Sequence changes in a minibinder against a polyketide cyclase from Ornithinibacillus bavariensis

The binder covered a broad surface of this polyketide cyclase: two exposed strand edges and a largely hydrophobic stretch lined by helices. All structures and outcomes here were computed, so every change in binding is a prediction rather than a measurement.

Target sequence: MQVGDAIEFVGPGVEGDQTVHIYGRLLAFEEYKLLSYTDHPGPSHHDRHAELESTVTIRLNTVGNCTLLQLVNDQWTDNNPQFEKADQFWWMILSNIKTIAETGKPLDFGYKV

Starting binder, 63 residues: MVRRETVDGRIRVEAVIEPSARLDEVLSEARHLILIPAERLPDIREGEVRIGGRVVARLRRPR

This is the structural model for those sequences.
Amino acid sequence: MQVGDAIEFVGPGVEGDQTVHIYGRLLAFEEYKLLSYTDHPGPSHHDRHAELESTVTIRLNTVGNCTLLQLVNDQWTDNNPQFEKADQFWWMILSNIKTIAETGKPLDFGYKV
Amino acid sequence: MVRRETVDGRIRVEAVIEPSARLDEVLSEARHLILIPAERLPDIREGEVRIGGRVVARLRRPR
């Protein structure tokens, strides 16, 4: 992995075809310490996907015997509708990571899928 | 405990994770899975994370 690498989440879309759901670029990577990347909705999810950008930065640090995971999602382009979605889901994602790590079981946020 | 704070367009979330035998595996998967939309795109049940064209993680959720 190198800075500038494309990051993509790809899977079946509405037509069963291979669809890029989320994409970005790697900005920084230090294994088990730092990950930073730009984040865009995929082209099939929004017409203005290229203009809808933010930055995610994730840091890991040891604090005593524990691990501190810090996530920042910032540098939002103006009037980016993804901001409200991200404000809802990042705390759920980190809560789930913590619970799986500590108990072996995921949280149930009531998803209906 | 997970702490969240959003100020001036900056979303900040922190978690303190207690030690466990699962931690390294979970953090390796979580690093790649943070891009995966389990909580983010709940209708998407499978896919791959690619970095530099290389598959680094796969997701398949039970129904």
């Amino acid at each position: 992995m190198q800075v500038g690498d494309a990051i993509e989440f790809v899977g079946p879309g509405v037509e069963g075809d291979q669809t890029v759901h989320i994409y970005g670029r790697l900005l920084a990577f230090e294994e088990y310490k730092l990950l930073s990347y730009t984040d865009h909705p995929g082209p099939s999810h929004h017409d203005r996907h290229a203009e809808l950008e933010s930055t995610v930065t994730i840091r890991l640090n040891t604090v005593g015997n524990c691990t501190l995971l810090q996530l920042v999602n910032d540098q939002w382009t103006d009037n980016n509708p993804q901001f409200e979605k991200a404000d809802q889901f990042w705390w759920m994602i980190l809560s789930n990571i913590k619970t799986i790590a500590e108990t072996g079981k995921p949280l149930d946020f009531g998803y209906k899928v | 405990m997970v702490r969240r704070e959003t100020v001036d367009g900056r979303i900040r979330v922190e978690a303190v994770i207690e030690p466990s035998a699962r931690l390294d595996e979970v953090l390796s998967e979580a690093r790649h899975l943070i891009l995966i939309p389990a909580e983010r795109l709940p209708d998407i049940r499978e896919g791959e994370v690619r970095i530099g064209g290389r598959v680094v993680a796969r997701l398949r959720r039970p129904r």

Binder strand 2 paired with the target strand running from T67 to N73, and strand 3 paired with target A6 to V10. Binder helix 2 lay against target residues including F9, I22, W90 and I97. Each candidate was compared with the parent sequence, the best design up to that point. Changed residues always belong to the binder, and the partners named for them belong to the target.

1. E18Q and R40L replaced a glutamate near the like charge of target E102 and an arginine that touched I22 and F89 and formed a salt bridge with D39. The predicted effect was neutral, and the parent stayed. Q18 kept its backbone hydrogen bond to E102, while L40 had no steady partner. Relief of repulsion may have offset the lost bridge.

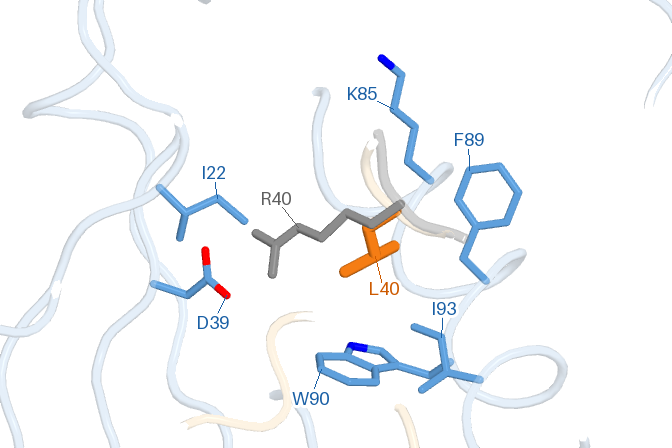
R40L near target I22, D39 and F89, with the old side chain in gray, the new one in orange and target residues in blue. In every panel, a dashed line is a polar contact in that particular model; only those that persist from model to model count as bonds in the text.

2. P42Y and R63N altered loop residues that only grazed target Y111 and V113, respectively. The calculation showed no preference, so neither was kept. Y42 reached H45 and N63 had no lasting contact, suggesting that these peripheral sites contributed little.

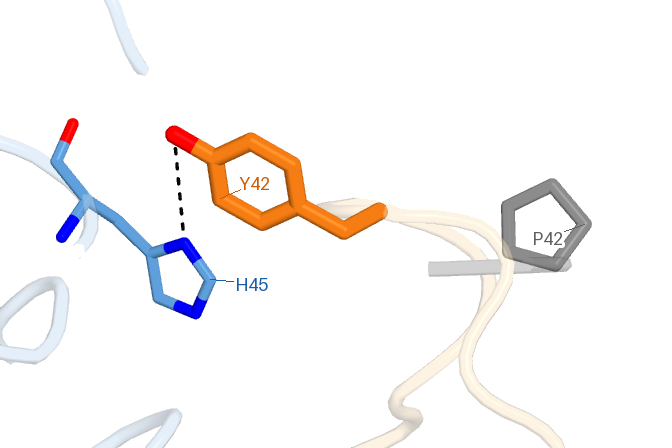
P42Y beside target H45, with the old binder overlaid on the new pose.

3. A15F enlarged a strand 2 residue that paired with target L69 and touched K98, while L41A shortened a loop residue resting on I22. The candidate underperformed in silico and was dropped. F15 added packing on L69 and L94, and A41 touched F9, but binder V13 and I17 lost contacts. The ring may have crowded its strand neighbors.

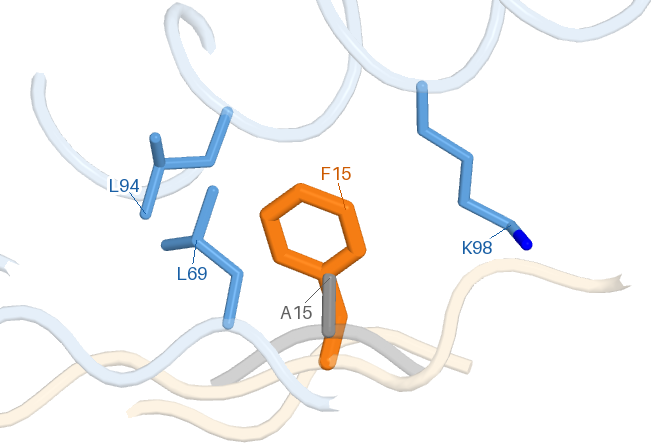
A15F among target L69, L94 and K98.

4. M1W changed a terminal residue that brushed target K98, and V26L a helix 1 residue packed on I100 and A101. The predicted effect was negative, and both were discarded. W1 made only glancing contacts and L26 kept the same partners. Binder R31 lost its salt bridge to target E31, but that also happened in neutral candidate 1, so the cause remained unclear.

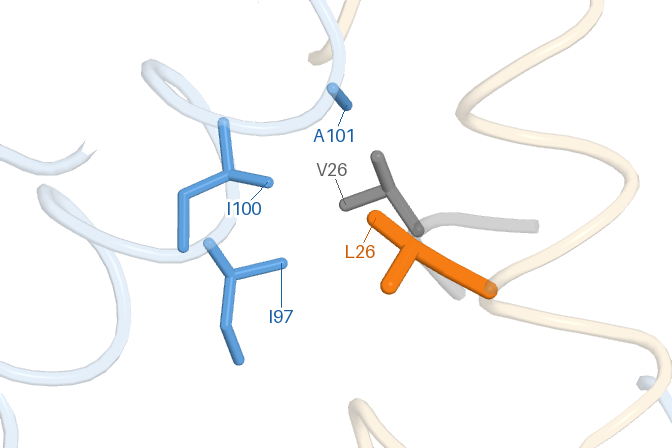
V26L beside target I97, I100 and A101.

5. A38L enlarged a helix 2 residue that skimmed target Y111, and E48D shortened a strand 3 residue paired with V10. Predicted binding was about level, leaving the parent in place. L38 reached F9 as binder I44 lost it, perhaps an even trade. D48 preserved the pairing, which used only its backbone.

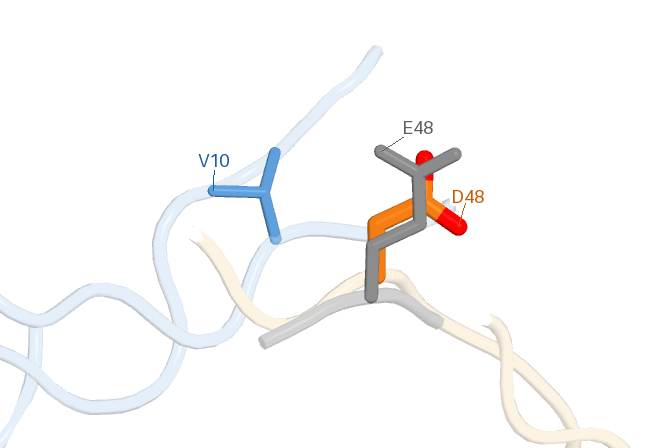
E48D next to target V10.

6. I34V trimmed a helix 2 residue packed on target I58, W90 and I97. With it came R40F, removing the bridge to D39, and R63M at the terminus near V113. The candidate performed much like the parent in silico and was not adopted. V34 made only faint contacts and M63 no steady ones, but F40 lay against K85, A86 and F89, possibly compensating.

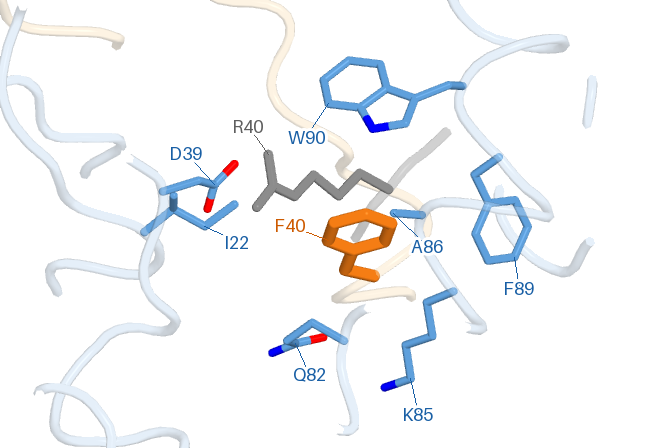
R40F with target D39, K85, A86 and F89.

7. I36Y replaced a helix 2 contact with target F9, and R63F the slight touch on V113. The calculation was indifferent, and the parent remained. Neither ring found a stable partner, so the added hydrophobic area apparently went unused.

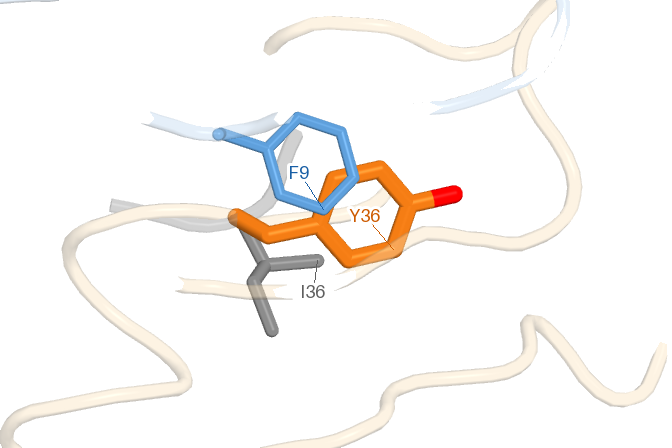
I36Y near target F9.

8. In helix 1, R22M removed hydrogen bonds to the backbone of target I100, A101 and E102, and L27I reshaped a contact with L60. The predicted effect was negligible, and neither was retained. M22 touched only G104, while I27 reached both Y32 and L60. Either the extra packing compensated, or the hydrogen bonds were worth little in competition with water.

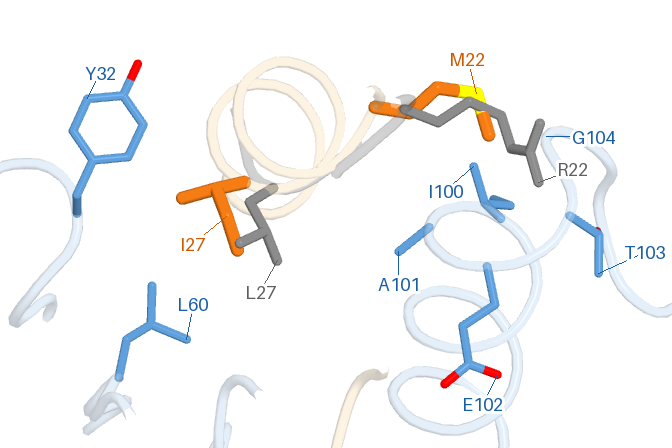
R22M and L27I with target Y32, L60 and I100 through G104.

9. E14V removed a strand 2 hydrogen bond to target Q70, R40F again removed the D39 bridge, and R50L changed a strand 3 residue paired with E8 and touching V10. The calculation rated this about equal to the parent, which stayed. V14 still packed on L68 and Q70, L50 kept its contacts, and F40 had no steady partner. Binder R12 gained a hydrogen bond to Q70, perhaps standing in for the lost one.

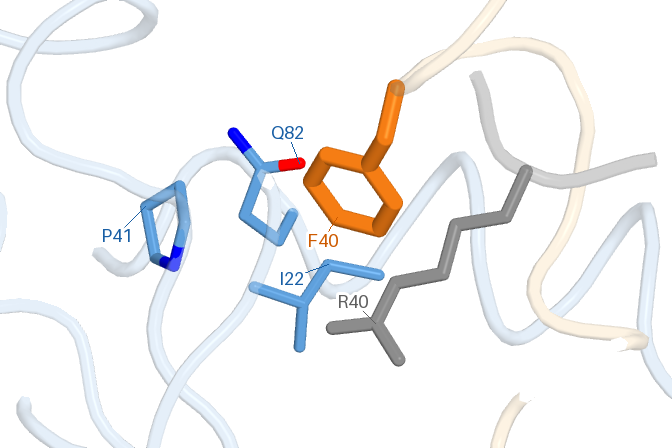
R40F near target I22, P41 and Q82, with the old binder overlaid on the new pose.

10. G9W replaced a loop glycine whose backbone hydrogen-bonded to target W76, P37F a helix 2 proline with no steady partner, and E48N the residue paired with V10. The predicted effect was positive, and this became the parent sequence. W9 packed on W76, N79 and F83, F37 packed on I7, F9 and I22, and N48 kept the pairing. The two rings plausibly buried more hydrophobic surface, though no change was tested alone.

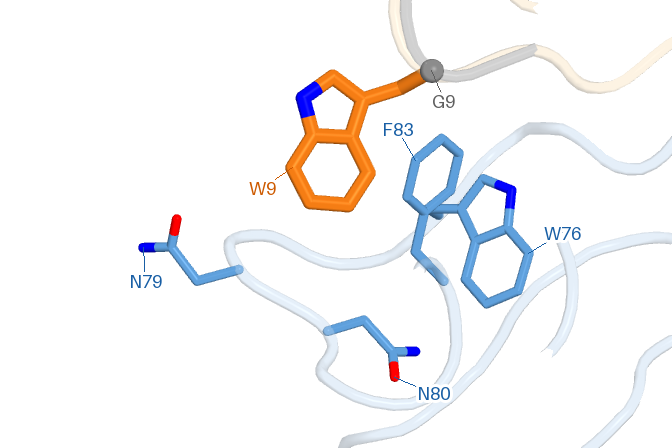
G9W among target W76, N79, N80 and F83.

11. I11Y changed a strand 2 residue that paired with target N73 and nestled among F83, A86, D87 and W90. It came with E14T, at the Q70 contact, and V49N, which lay only lightly against E8 and F9. The calculation strongly disfavored the candidate, and it was rejected. No reliable binding arrangement emerged. Tyrosine may have overfilled its pocket, or asparagine weakened strand 3, but neither idea could be checked against contacts.

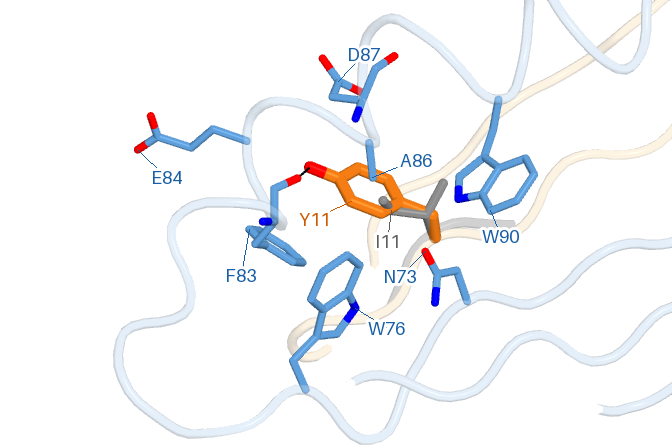
I11Y with target N73, F83, A86, D87 and W90.

12. W9G removed the ring lying on target W76, N79 and F83, and I11P altered the residue paired with N73. This candidate underperformed in silico and went no further. The binder shifted, G9 had no steady contact, and P11 touched only W76 and F83. Proline lacks a backbone NH, which probably broke the pairing and compounded the loss of packing.

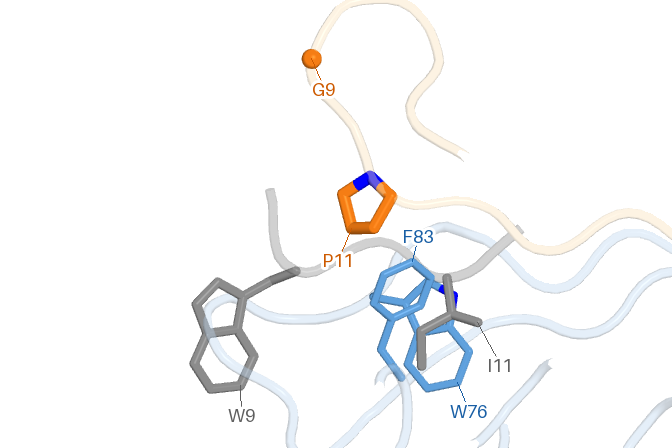
I11P and W9G near target W76 and F83, with the old binder overlaid on the new pose.

13. L23N altered a helix 1 residue packed on target T67 and A101, and I44T a loop residue packed on F9 and H21. The predicted effect was negative, so the parent was kept. N23 only brushed A101, and T44 only brushed P12. Smaller, more polar side chains probably covered these patches poorly.

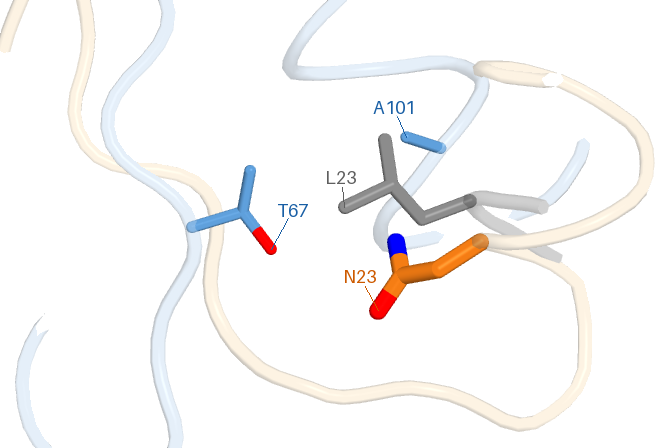
L23N beside target T67 and A101.

14. In strand 1, V2A trimmed a contact with target W91, L94 and S95, and R4K replaced the arginine bridging to D87. L59I reshaped a strand 4 contact with F9. Predicted binding hardly moved, and the parent stood. A2 lost its partners and I59 nearly did, while K4 formed a salt bridge with E53. Strand 1 seemed able to settle in more than one position.

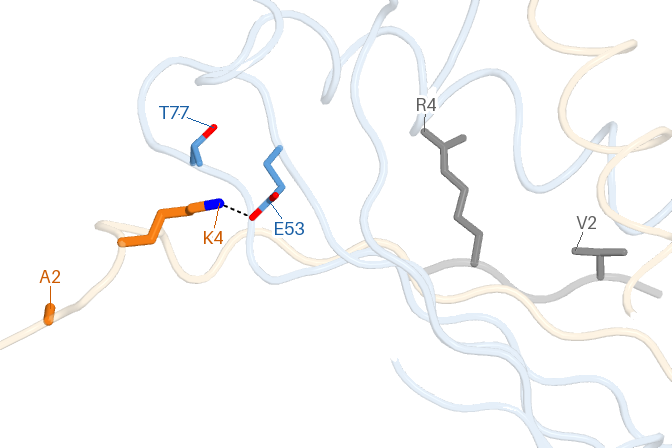
R4K and V2A with target E53 and T77, the old binder overlaid on the new pose.

15. L33Y and I36V changed helix 2 residues packed on target I7, L35 and Y37, and on W90 and I93, respectively. R50F changed the residue paired with E8. The set was disfavored by the calculation and abandoned. Y33 retained only L35 and V36 only W90, whereas F50 kept its contacts. Thinner packing along helix 2 was a likely cause.

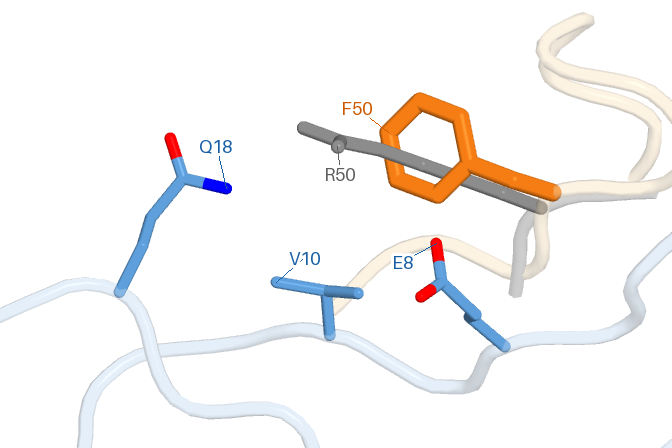
R50F beside target E8, V10 and Q18.

16. E29A, I34V and L35A shortened three helix 2 residues, which had respectively hydrogen-bonded to target E31, touched F9, and packed on I97 and I100. The candidate underperformed in silico and was set aside. A29 kept its backbone bond and touched F29, V34 lost its contact, and A35 retained only I97. I34V had been tolerated in candidate 6, hinting at L35A, although the parent and accompanying changes differed.

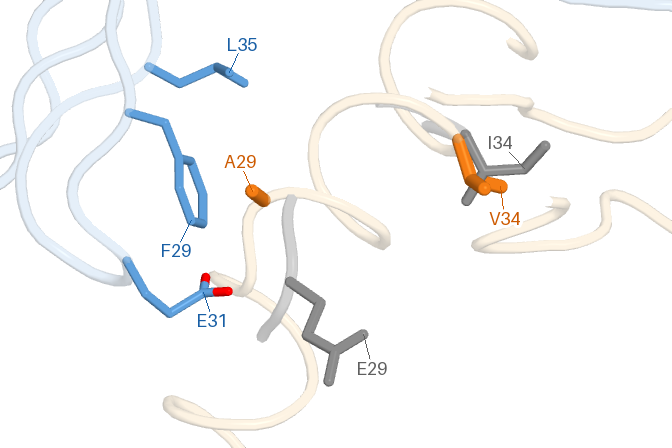
E29A and I34V with target F29, E31 and L35, the old binder overlaid on the new pose.

17. R12L changed a strand 2 residue that grazed target L71 and V72, F37V removed the ring on I7, F9 and I22, and R40Y removed the D39 bridge. The predicted effect was negative, and the parent was retained. L12 remained marginal, V37 scarcely reached I22, and Y40 lay on H45. Since earlier candidates had tolerated losing R40, the missing ring at 37 was the likelier cause.

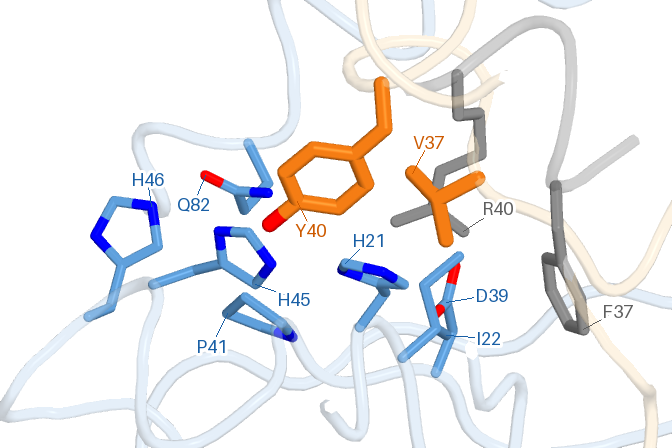
R40Y and F37V with target I22, D39 and H45.

18. V13I enlarged a strand 2 residue packed on target L71, W90, W91 and L94, and H32L replaced a helix 2 histidine touching L35. The pair was favored by the calculation and became the parent sequence. I13 kept the same partners and its backbone pairing, while L32 packed on I97. One extra carbon may have filled the pocket better, and leucine may have suited its nonpolar surroundings, but their shares could not be separated.

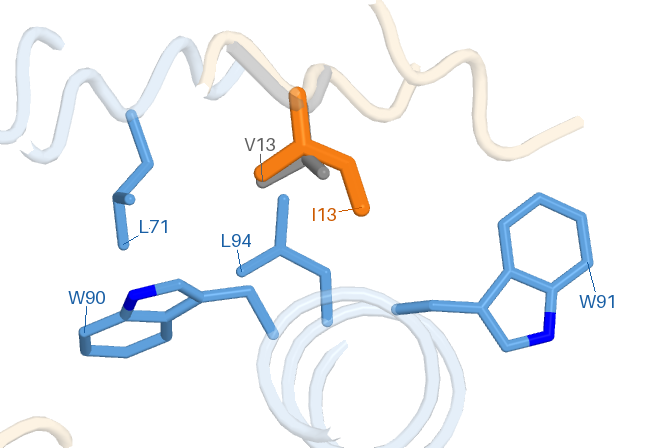
V13I among target L71, W90, W91 and L94.

19. R40P removed the D39 bridge, L41T changed a loop residue packed on target F9, H21 and I22, and I51V trimmed a strand 3 contact with M1. The predicted effect was neutral, and the parent stayed. P40 packed on F89 and I93, T41 made only weak contacts, and V51 reached M1, D5 and I7. Gains and losses may have balanced.

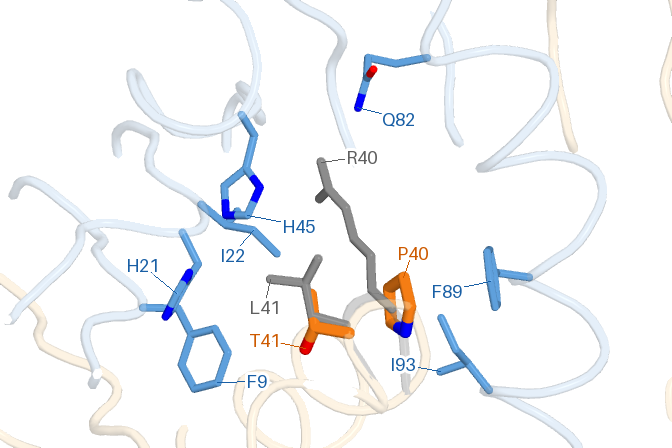
R40P and L41T with target F9, H21, I22, F89 and I93.

The best design was candidate 18, carrying G9W, V13I, H32L, P37F and E48N. It far outperformed the starting binder in silico, and its interface was predicted with confidence.

Final sequence: MVRRETVDWRIRIEAVIEPSARLDEVLSEARLLILIFAERLPDIREGNVRIGGRVVARLRRPR

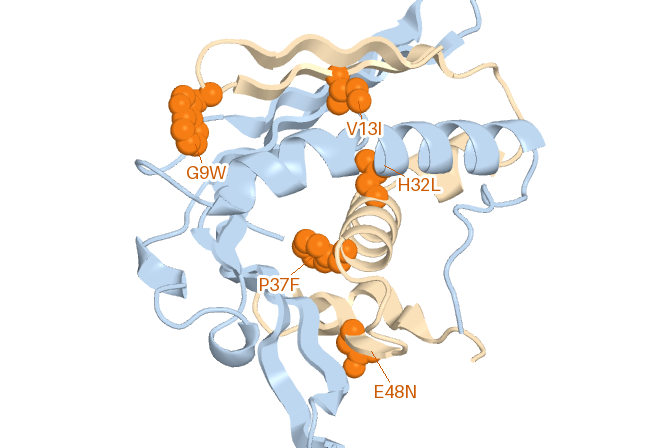
The final complex, with the target in pale blue, the binder in pale orange and side chains that differ from the start as orange spheres.

Against this target, the predictions favored backbone pairing along both strand edges, supported by well-fitted hydrophobic side chains. On binder strand 2, that meant isoleucines at 11 and 13 facing the target surface from F83 to L94, and a small residue at 15. Aromatic rings were favored at binder 9, against target W76 and F83, and at binder 37, against target I7, F9 and I22. Leucine at binder 23, 32, 33 and 35 and isoleucine at 36 and 44 completed the preferred packing, although all this evidence came from combined changes.

Binder positions 40, 48 and 63 accepted varied side chains, and individual salt bridges appeared replaceable. The predictions argued against proline or a bulky ring at the inward-facing positions of strand 2, and against shrinking the main hydrophobic contacts or making them polar. Added rings accompanied a predicted gain only where they met a hydrophobic patch with room to receive them.